Engineer: The target is a bacterial SCP2 domain-containing protein: METPSDIFARIEKKIWERFEEFSGINSVYKFILDGPSGGIWIVDLRKDSFGVRLGEEEADCTVRILDEDFVKLANRRLKAEYAFIMGKVRLYGDIRLATKLGGLLKG

The starting design is an 82-residue minibinder: MKSKEELIEEILKIFKKVLEENFPDFLDELLKNLKKRFHKNPDYAYIAIDFLSPYFSDEELKKLYRIYFKLKLIAADDDDDD

In silico complex, binder last:
């Protein structure tokens, strides 16, 4: 089964493959995943520090979600609109940046 | 256009039809939770409109974003006091 670490690894590959698209967002996302496979991941889309890192950093938009719900979202077993409407995703900071996550999470 | 509460209720009335058709379970709790979130930060309305956009006509989307921008203006004045 795919883990959050596996998903963030393919996110890093994707953002580098589509560098111009994702660096255009020019923002930092923090993902706080709660649960046994959880942790804190930084997805940094600024050109000068571009990449995915483990650890706590300041971010423009913070997304907090259960590790299992994150895996379901990334594997299309949970619709993003359902997760948002049902309150499965908590957002902090510049939350309008959440509208740009769809391309990031899809495999 | 009048008050923050009235603008939020306008958005929720348009949402209710789509939520009844597509997310019928827990409808009352969904609307209550969305109302609470929209009061705290109108940008939750922006996000909800975007996530639900495939379910709305172009005319409905225009109206929803118009209401959102009115709500954003009012909330900006209020948020300076927080």
């Amino acid at each position: 089964m795919e883990t959050p670490s596996d998903i963030f690894a393919r996110i890093e590959k994707k953002i580098w493959e589509r560098f111009e698209e994702f660096s255009g967002i020019n923002s930092v996302y923090k993902f706080i995943l709660d649960g046994p496979s959880g942790g804190i991941w930084i997805v940094d889309l600024r050109k000068d520090s571009f990449g995915v890192r483990l650890g706590e950093e300041e971010a423009d938009c913070t997304v907090r979600i259960l590790d299992e719900d994150f895996v379901k979202l990334a594997n299309r077993r949970l619709k993003a609109e359902y997760a948002f409407i049902m309150g499965k995703v908590r957002l902090y900071g510049d939350i309008r940046l959440a509208t740009k996550l769809g391309g990031l999470l899809k495999g | 256009m009048k008050s923050k509460e009235e603008l939020i209720e306008e958005i929720l009335k348009i949402f209710k039809k789509v939520l009844e058709e597509n997310f019928p379970d827990f409808l009352d709790e969904l609307l209550k939770n969305l109302k609470k979130r929209f009061h705290k930060n109108p940008d939750y309305a922006y996000i909800a409109i975007d996530f639900l956009s495939p379910y709305f006509s172009d005319e409905e989307l225009k109206k929803l974003y118009r209401i959102y921008f009115k709500l954003k203006l009012i909330a900006a004045d209020d948020d300076d006091d927080d």

How does it sit?

Analyst: Every structure here, and every verdict on whether an edit helps binding, is computed rather than measured. The binder's third helix lies across the target's Glu81, Phe84, Ile95, Arg96 and Thr99. Its second helix meets the target's Ile85 and Met86, and a loop covers Tyr82. Binder Tyr55 and Tyr68 hydrogen-bond to target Glu81 and Arg96, respectively.

Engineer: In the model, does the binder edit Phe51→Leu tighten or loosen the complex?

Analyst: It tightens the modelled complex and becomes the baseline. Leucine keeps this third-helix position against the target's Glu81 and Phe84 and adds Ala80. A branched side chain may settle here more easily than a rigid ring. The gain comes despite binder Arg37 losing a hydrogen bond to the target's Ile85 backbone, and binder Ile47 leaving target Arg96.

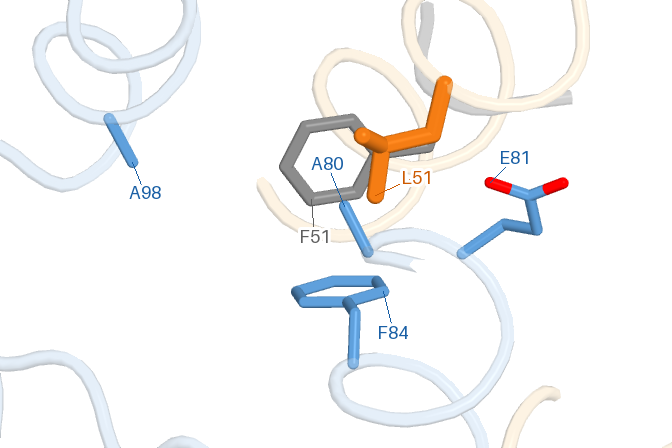
Phe51→Leu near target Ala80, Glu81 and Phe84, with the old side chain gray, the new one orange and target residues blue. The close-ups each come from a single predicted structure, whose polar contacts are dashed; the description keeps to bonds found in a majority of the models.

Engineer: Are Glu29→Leu and Ile47→Leu together tolerated without loss of predicted affinity?

Analyst: Yes, predicted affinity is about unchanged, so the baseline stays. Position 29, in the second helix, lets go of the target's Met86. Leu47, in the third, keeps target Phe84 and Ile95 and adds Ala98 and Thr99. However, binder Tyr68 loses its hydrogen bond, and binder Asp43 approaches the similarly charged target Asp94. Gains and losses may cancel.

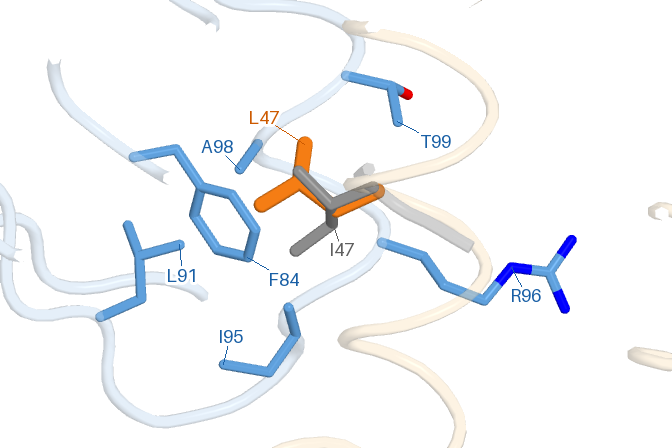
Ile47→Leu among target Phe84, Ile95, Ala98 and Thr99.

Engineer: Tell me what Phe23→Tyr does to predicted affinity.

Analyst: It raises predicted affinity, and this design is the new baseline. The loop residue's ring still rests against the target's Glu81 and Tyr82, while the added hydroxyl hydrogen-bonds to Glu81. Supplying a polar partner without sacrificing the ring probably explains the gain, even though binder Tyr44 loses its hydrogen bond to the target's Leu91 backbone.

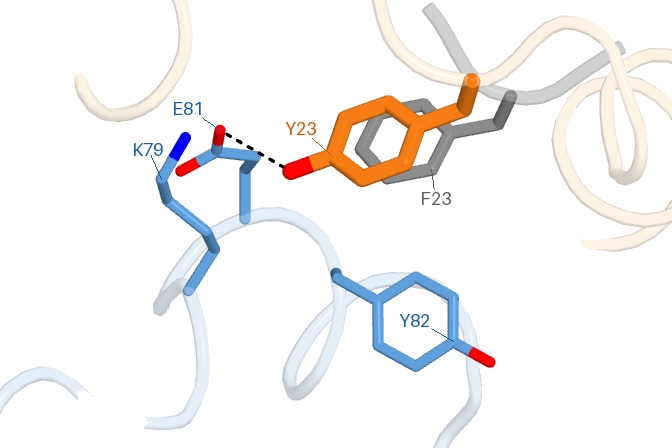
Phe23→Tyr beside target Lys79, Glu81 and Tyr82.

Engineer: Does the Tyr44→Met design gain or lose predicted affinity against the baseline?

Analyst: Neither, by the prediction, so we keep tyrosine. Methionine touches the same target residues from the third helix, Phe84 and Ile95, suggesting that the ring is dispensable. Binder Phe26 slips off target Tyr82 with no evident cost.

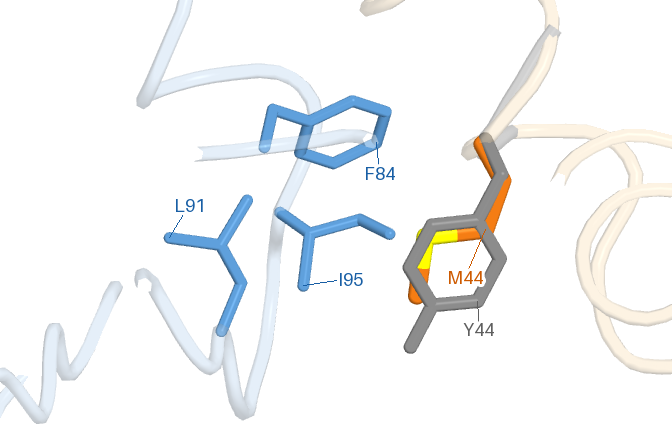
Tyr44→Met near target Phe84, Leu91 and Ile95.

Engineer: Do Ile47→Arg and Leu51→Phe together tighten or loosen the modelled complex?

Analyst: They loosen it greatly in the model, and both are dropped. The binder has no reliable placement, so its new contacts cannot be read. Arginine would bring a charge to where isoleucine meets the target's nonpolar Phe84 and Ile95, while phenylalanine undoes an earlier gain. Either or both could be responsible.

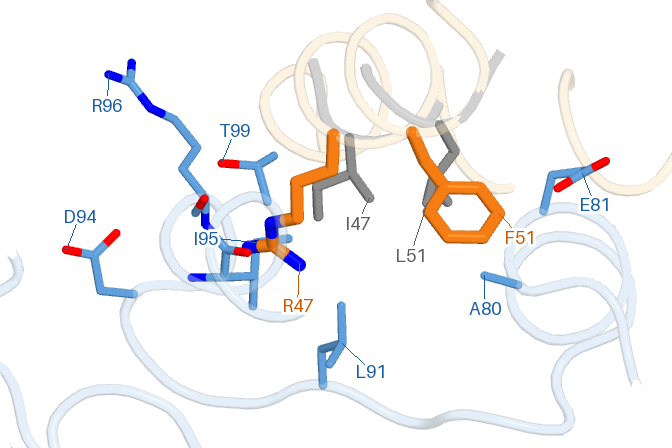
Ile47→Arg and Leu51→Phe, laid onto the earlier design's pose, near target Ala80, Glu81, Ile95 and Arg96.

Engineer: Is Glu29→Gln tolerated in the prediction?

Analyst: Yes, with computed affinity about level, and the baseline stands. Glutamine lies against the target's Met86 as glutamate does. The two have similar shapes, and the contact apparently has no need of the charge.

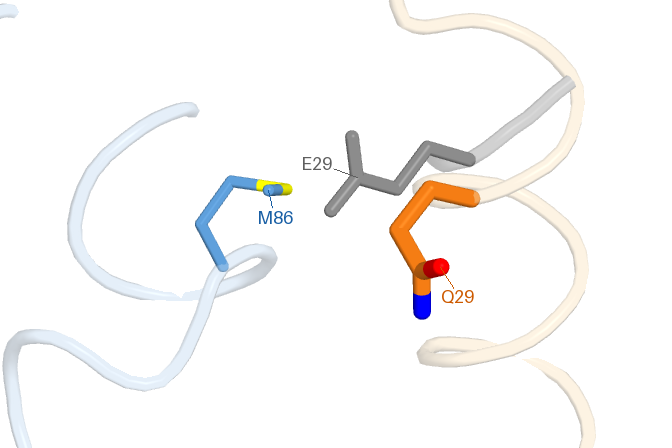
Glu29→Gln next to target Met86.

Engineer: What does Leu30→Val do to computed affinity?

Analyst: It leaves computed affinity much the same and is not adopted. This shorter second-helix side chain keeps the target's Ile85 but no longer reaches Met86. Binder residues 26, 29 and 34 also lose contacts, while Tyr23 gains target Ile85, and binder Arg37 and Ala48 gain Phe84. The packing seems to redistribute.

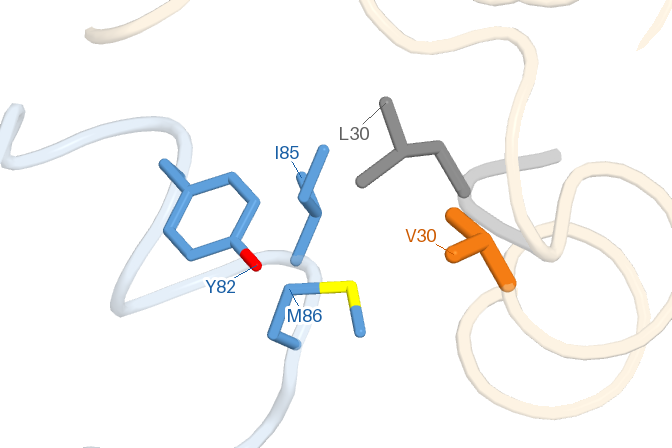
Leu30→Val near target Tyr82, Ile85 and Met86.

Engineer: With Asp50→Gln, is affinity predicted to rise or fall?

Analyst: It is predicted to fall, so aspartate stays. Both side chains touch the target's Thr99 from the third helix, and binder Ile47 now does too, so the contacts don't explain the drop. Aspartate's charge or shorter reach may matter.

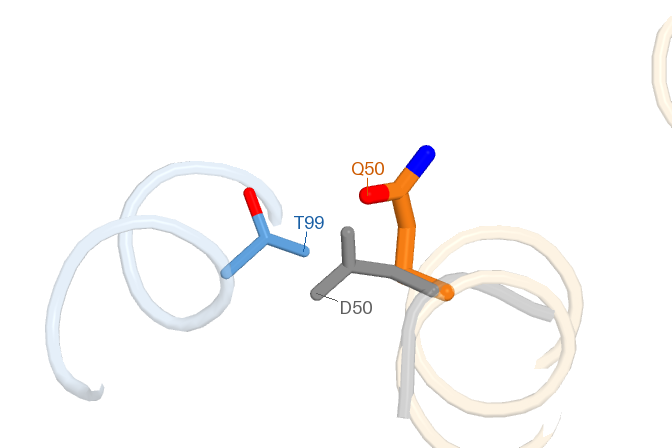
Asp50→Gln beside target Thr99.

Engineer: Do Tyr44→Ser and Ile47→Val together make the modelled complex tighter or looser?

Analyst: Tighter, in the model, and both enter the baseline. Serine retains contact with the target's Phe84 but largely gives up Ile95. Valine keeps both and adds target Leu91. Smaller side chains on neighboring turns may let the helix nestle closer, though neither edit can be credited alone.

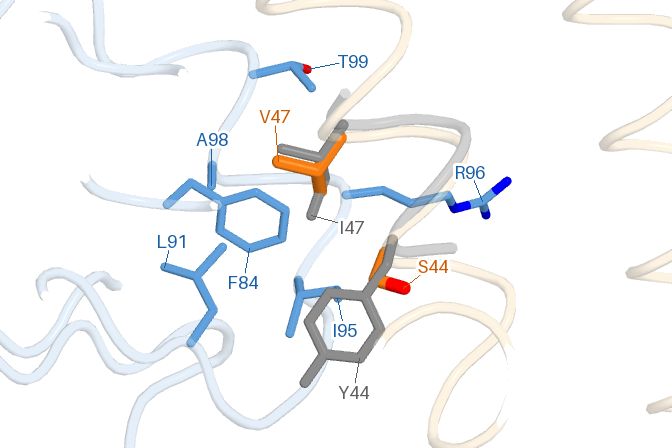
Tyr44→Ser and Ile47→Val facing target Phe84, Leu91 and Ile95.

Engineer: On this baseline, is Glu29→Gln tolerated without a predicted loss?

Analyst: Yes, predicted affinity again holds about steady, and we keep glutamate. Either residue touches the target's Met86, so the charge looks unimportant in both backgrounds.

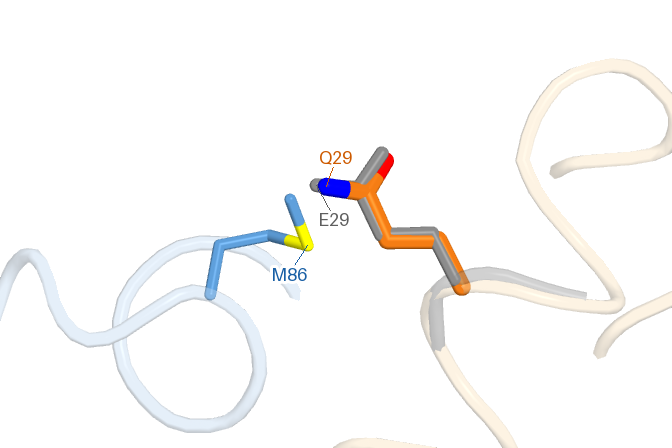
Glu29→Gln alongside target Met86.

Engineer: Tell me how Val47→Trp affects predicted affinity.

Analyst: It lowers predicted affinity sharply and is discarded. Tryptophan keeps the target's Phe84, Leu91 and Ile95, adds Ala98 and hydrogen-bonds to the Ile95 backbone. But binder Asp43 and Tyr46 both come away from target Arg96. The large ring probably props the helix out of position, gaining local contacts at its neighbors' expense.

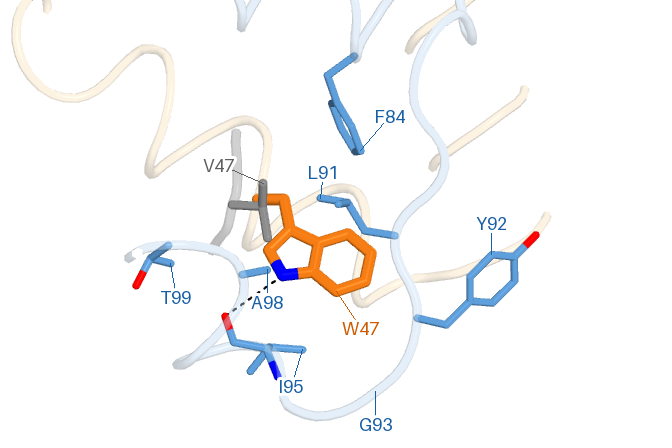
Val47→Trp among target Phe84, Leu91, Ile95 and Ala98.

Engineer: Relative to the baseline, does Asn41→Gln gain or lose computed affinity?

Analyst: It loses computed affinity, so asparagine remains. In the loop before the third helix, asparagine only grazes the target's Ile95. The longer glutamine makes fuller contact and hydrogen-bonds to the target's Leu91 backbone. Meanwhile, binder Arg37 loses its bond to the target's Ile85 backbone, which the baseline has regained. That exchange doesn't clearly account for the decline.

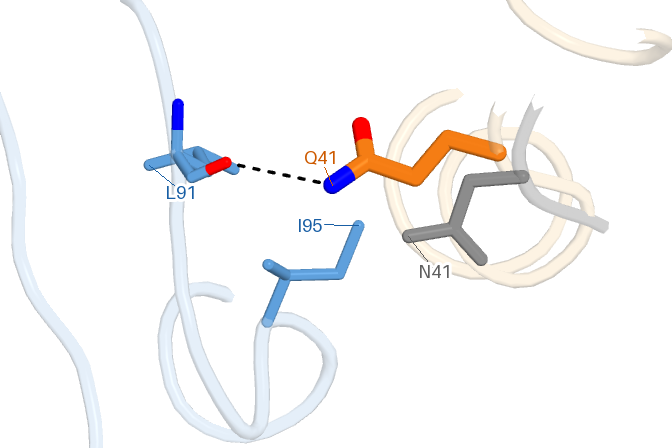
Asn41→Gln near target Leu91 and Ile95.

Engineer: In the model, do Tyr23→Lys and Val47→Leu together tighten or loosen the complex?

Analyst: They loosen the modelled complex a great deal, and neither is kept. Lysine makes no lasting contact, forfeiting tyrosine's hydrogen bond to the target's Glu81 and its packing against Glu81 and Tyr82. Leucine keeps target Phe84 but trades Leu91 and Ile95 for Ala98 and Thr99. Binder Tyr68 also loses its bond to target Arg96. Leucine at 47 was tolerated in an earlier pair, which casts suspicion on lysine, but the background differs and the effects aren't separated.

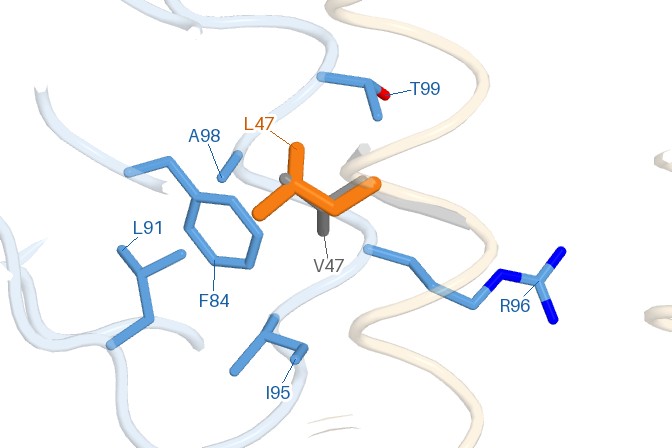
Val47→Leu near target Phe84, Leu91, Ile95, Ala98 and Thr99.

Engineer: Is Arg37→Leu tolerated without loss of predicted affinity?

Analyst: Yes, predicted affinity even improves, making this the baseline. From the second helix, arginine touches the target's Phe84 and hydrogen-bonds to the backbone of Phe84 and Ile85. Leucine keeps only the Phe84 side-chain contact. Those bonds may not repay the cost of immobilizing arginine and drawing its charge out of water, whereas leucine suits a nonpolar neighbor.

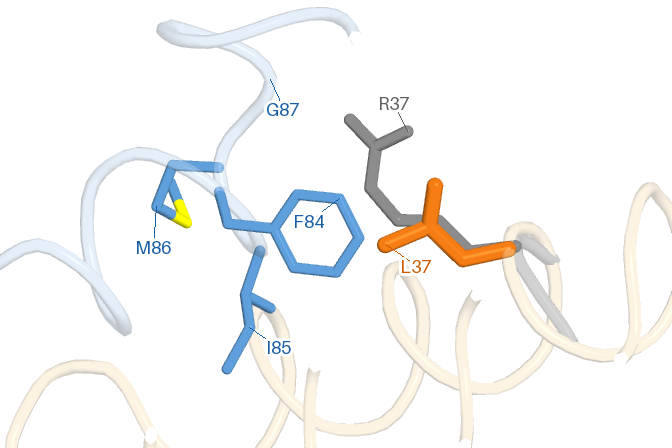
Arg37→Leu beside target Phe84, Ile85 and Met86.

Engineer: What does Phe26→Ile do to modelled affinity?

Analyst: It leaves modelled affinity about where it is, so phenylalanine stays. Either loop residue leans on the target's Tyr82, suggesting that a nonpolar side chain serves here without being aromatic.

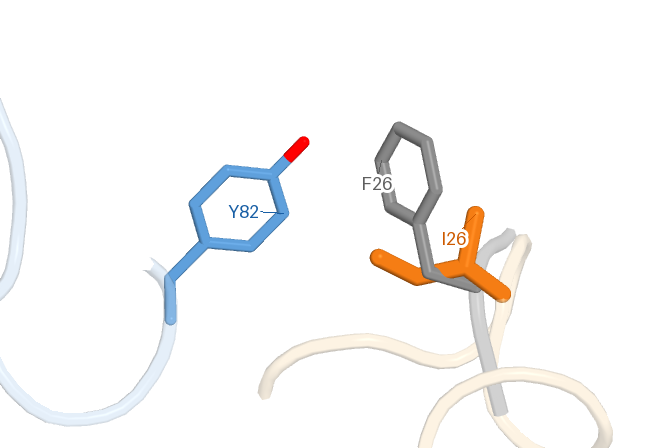
Phe26→Ile next to target Tyr82.

Engineer: Does the design with Leu37→Pro and Leu51→Met gain or lose predicted affinity?

Analyst: It suffers a large predicted loss, and the baseline holds. Proline gives up the target's Phe84, and binder Phe26 leaves target Tyr82. Methionine preserves leucine's contacts with target Ala80, Glu81 and Phe84. Proline lacks the backbone hydrogen that a helix uses for bonding, making it the likelier cause, although methionine isn't tested alone.

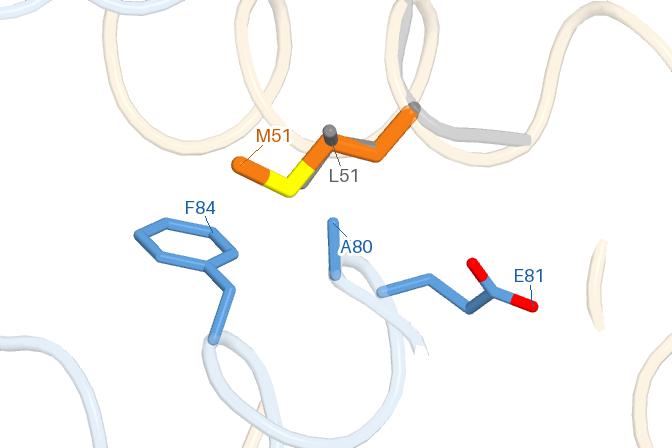
Leu51→Met facing target Ala80, Glu81 and Phe84.

Engineer: Do Lys4→Gln and Leu27→Val together tighten or loosen the computed complex?

Analyst: Neither; the computed complex is about as tight, and the edits are set aside. These positions, in the first and second helices, have no persistent target contact before or after. Binder Phe26 loses target Tyr82, again without apparent cost.

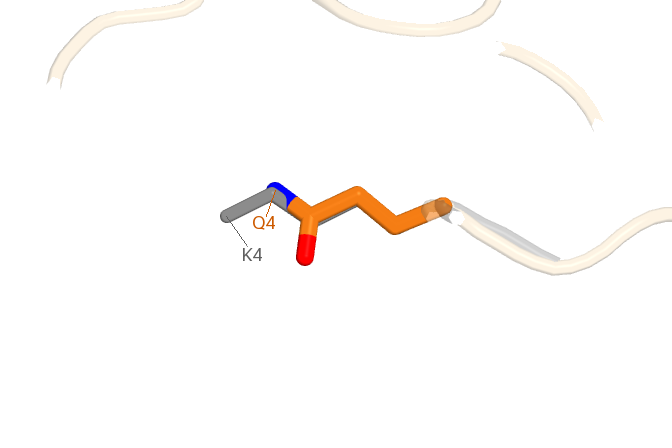
Lys4→Gln, with no target residue close enough to be drawn.

Engineer: Is Ser44→Ile tolerated without a drop in predicted affinity?

Analyst: No, predicted affinity drops, so serine is retained. Serine only brushes the target's Phe84 and Ile95. Isoleucine presses against both, but binder Leu37 loses Phe84. In this background, bulk at 44 may displace a more useful contact.

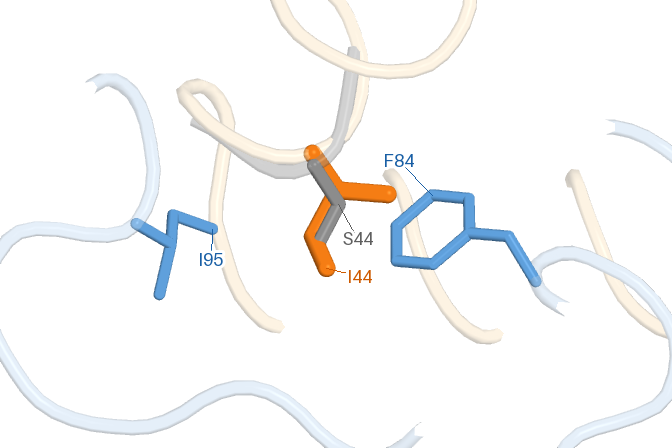
Ser44→Ile near target Phe84 and Ile95.

Engineer: Which design is best overall?

Analyst: The baseline carrying Phe23→Tyr, Arg37→Leu, Tyr44→Ser, Ile47→Val and Phe51→Leu. It is predicted to bind far better than the start, with a confidently modelled interface. Its sequence is: MKSKEELIEEILKIFKKVLEENYPDFLDELLKNLKKLFHKNPDSAYVAIDLLSPYFSDEELKKLYRIYFKLKLIAADDDDDD

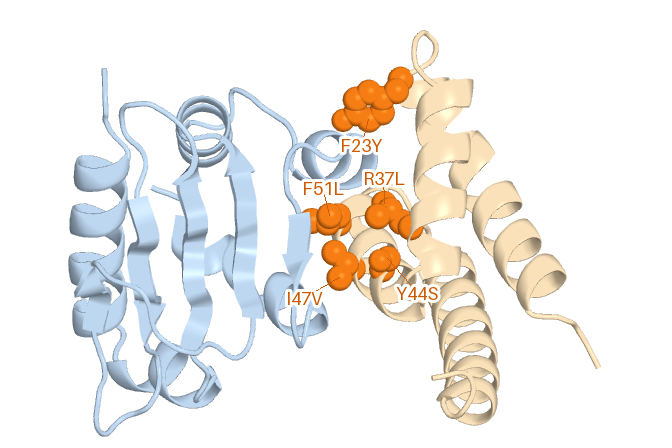
The whole final complex, with the target pale blue, the binder pale orange and side chains that differ from the start as orange spheres.

Engineer: What does this target want from a binder?

Analyst: The predictions favor modest nonpolar side chains around the target's Phe84: leucine at binder positions 37 and 51, and valine at 47, which also reaches target Leu91 and Ile95, paired with a small serine at 44. They favor tyrosine at 23, offering a ring to target Tyr82 and a hydroxyl to Glu81, and aspartate over glutamine at 50, beside target Thr99.

Binder Tyr55 and Tyr68 hydrogen-bond to target Glu81 and Arg96, binder Asp43 and Tyr46 flank Arg96, and binder Asn33 and Leu34 cover target Ile85, though none is tested by an edit. Binder positions 26, 29 and 30 accept conservative changes.

The predictions argue against tryptophan at 47, isoleucine at 44 and glutamine at 41, all of which add contacts yet fare worse. Arginine at 47, lysine at 23 and proline at 37 also look risky, although each appears only alongside another edit. Overall, the model favors side chains that fit this largely nonpolar patch without displacing their neighbors.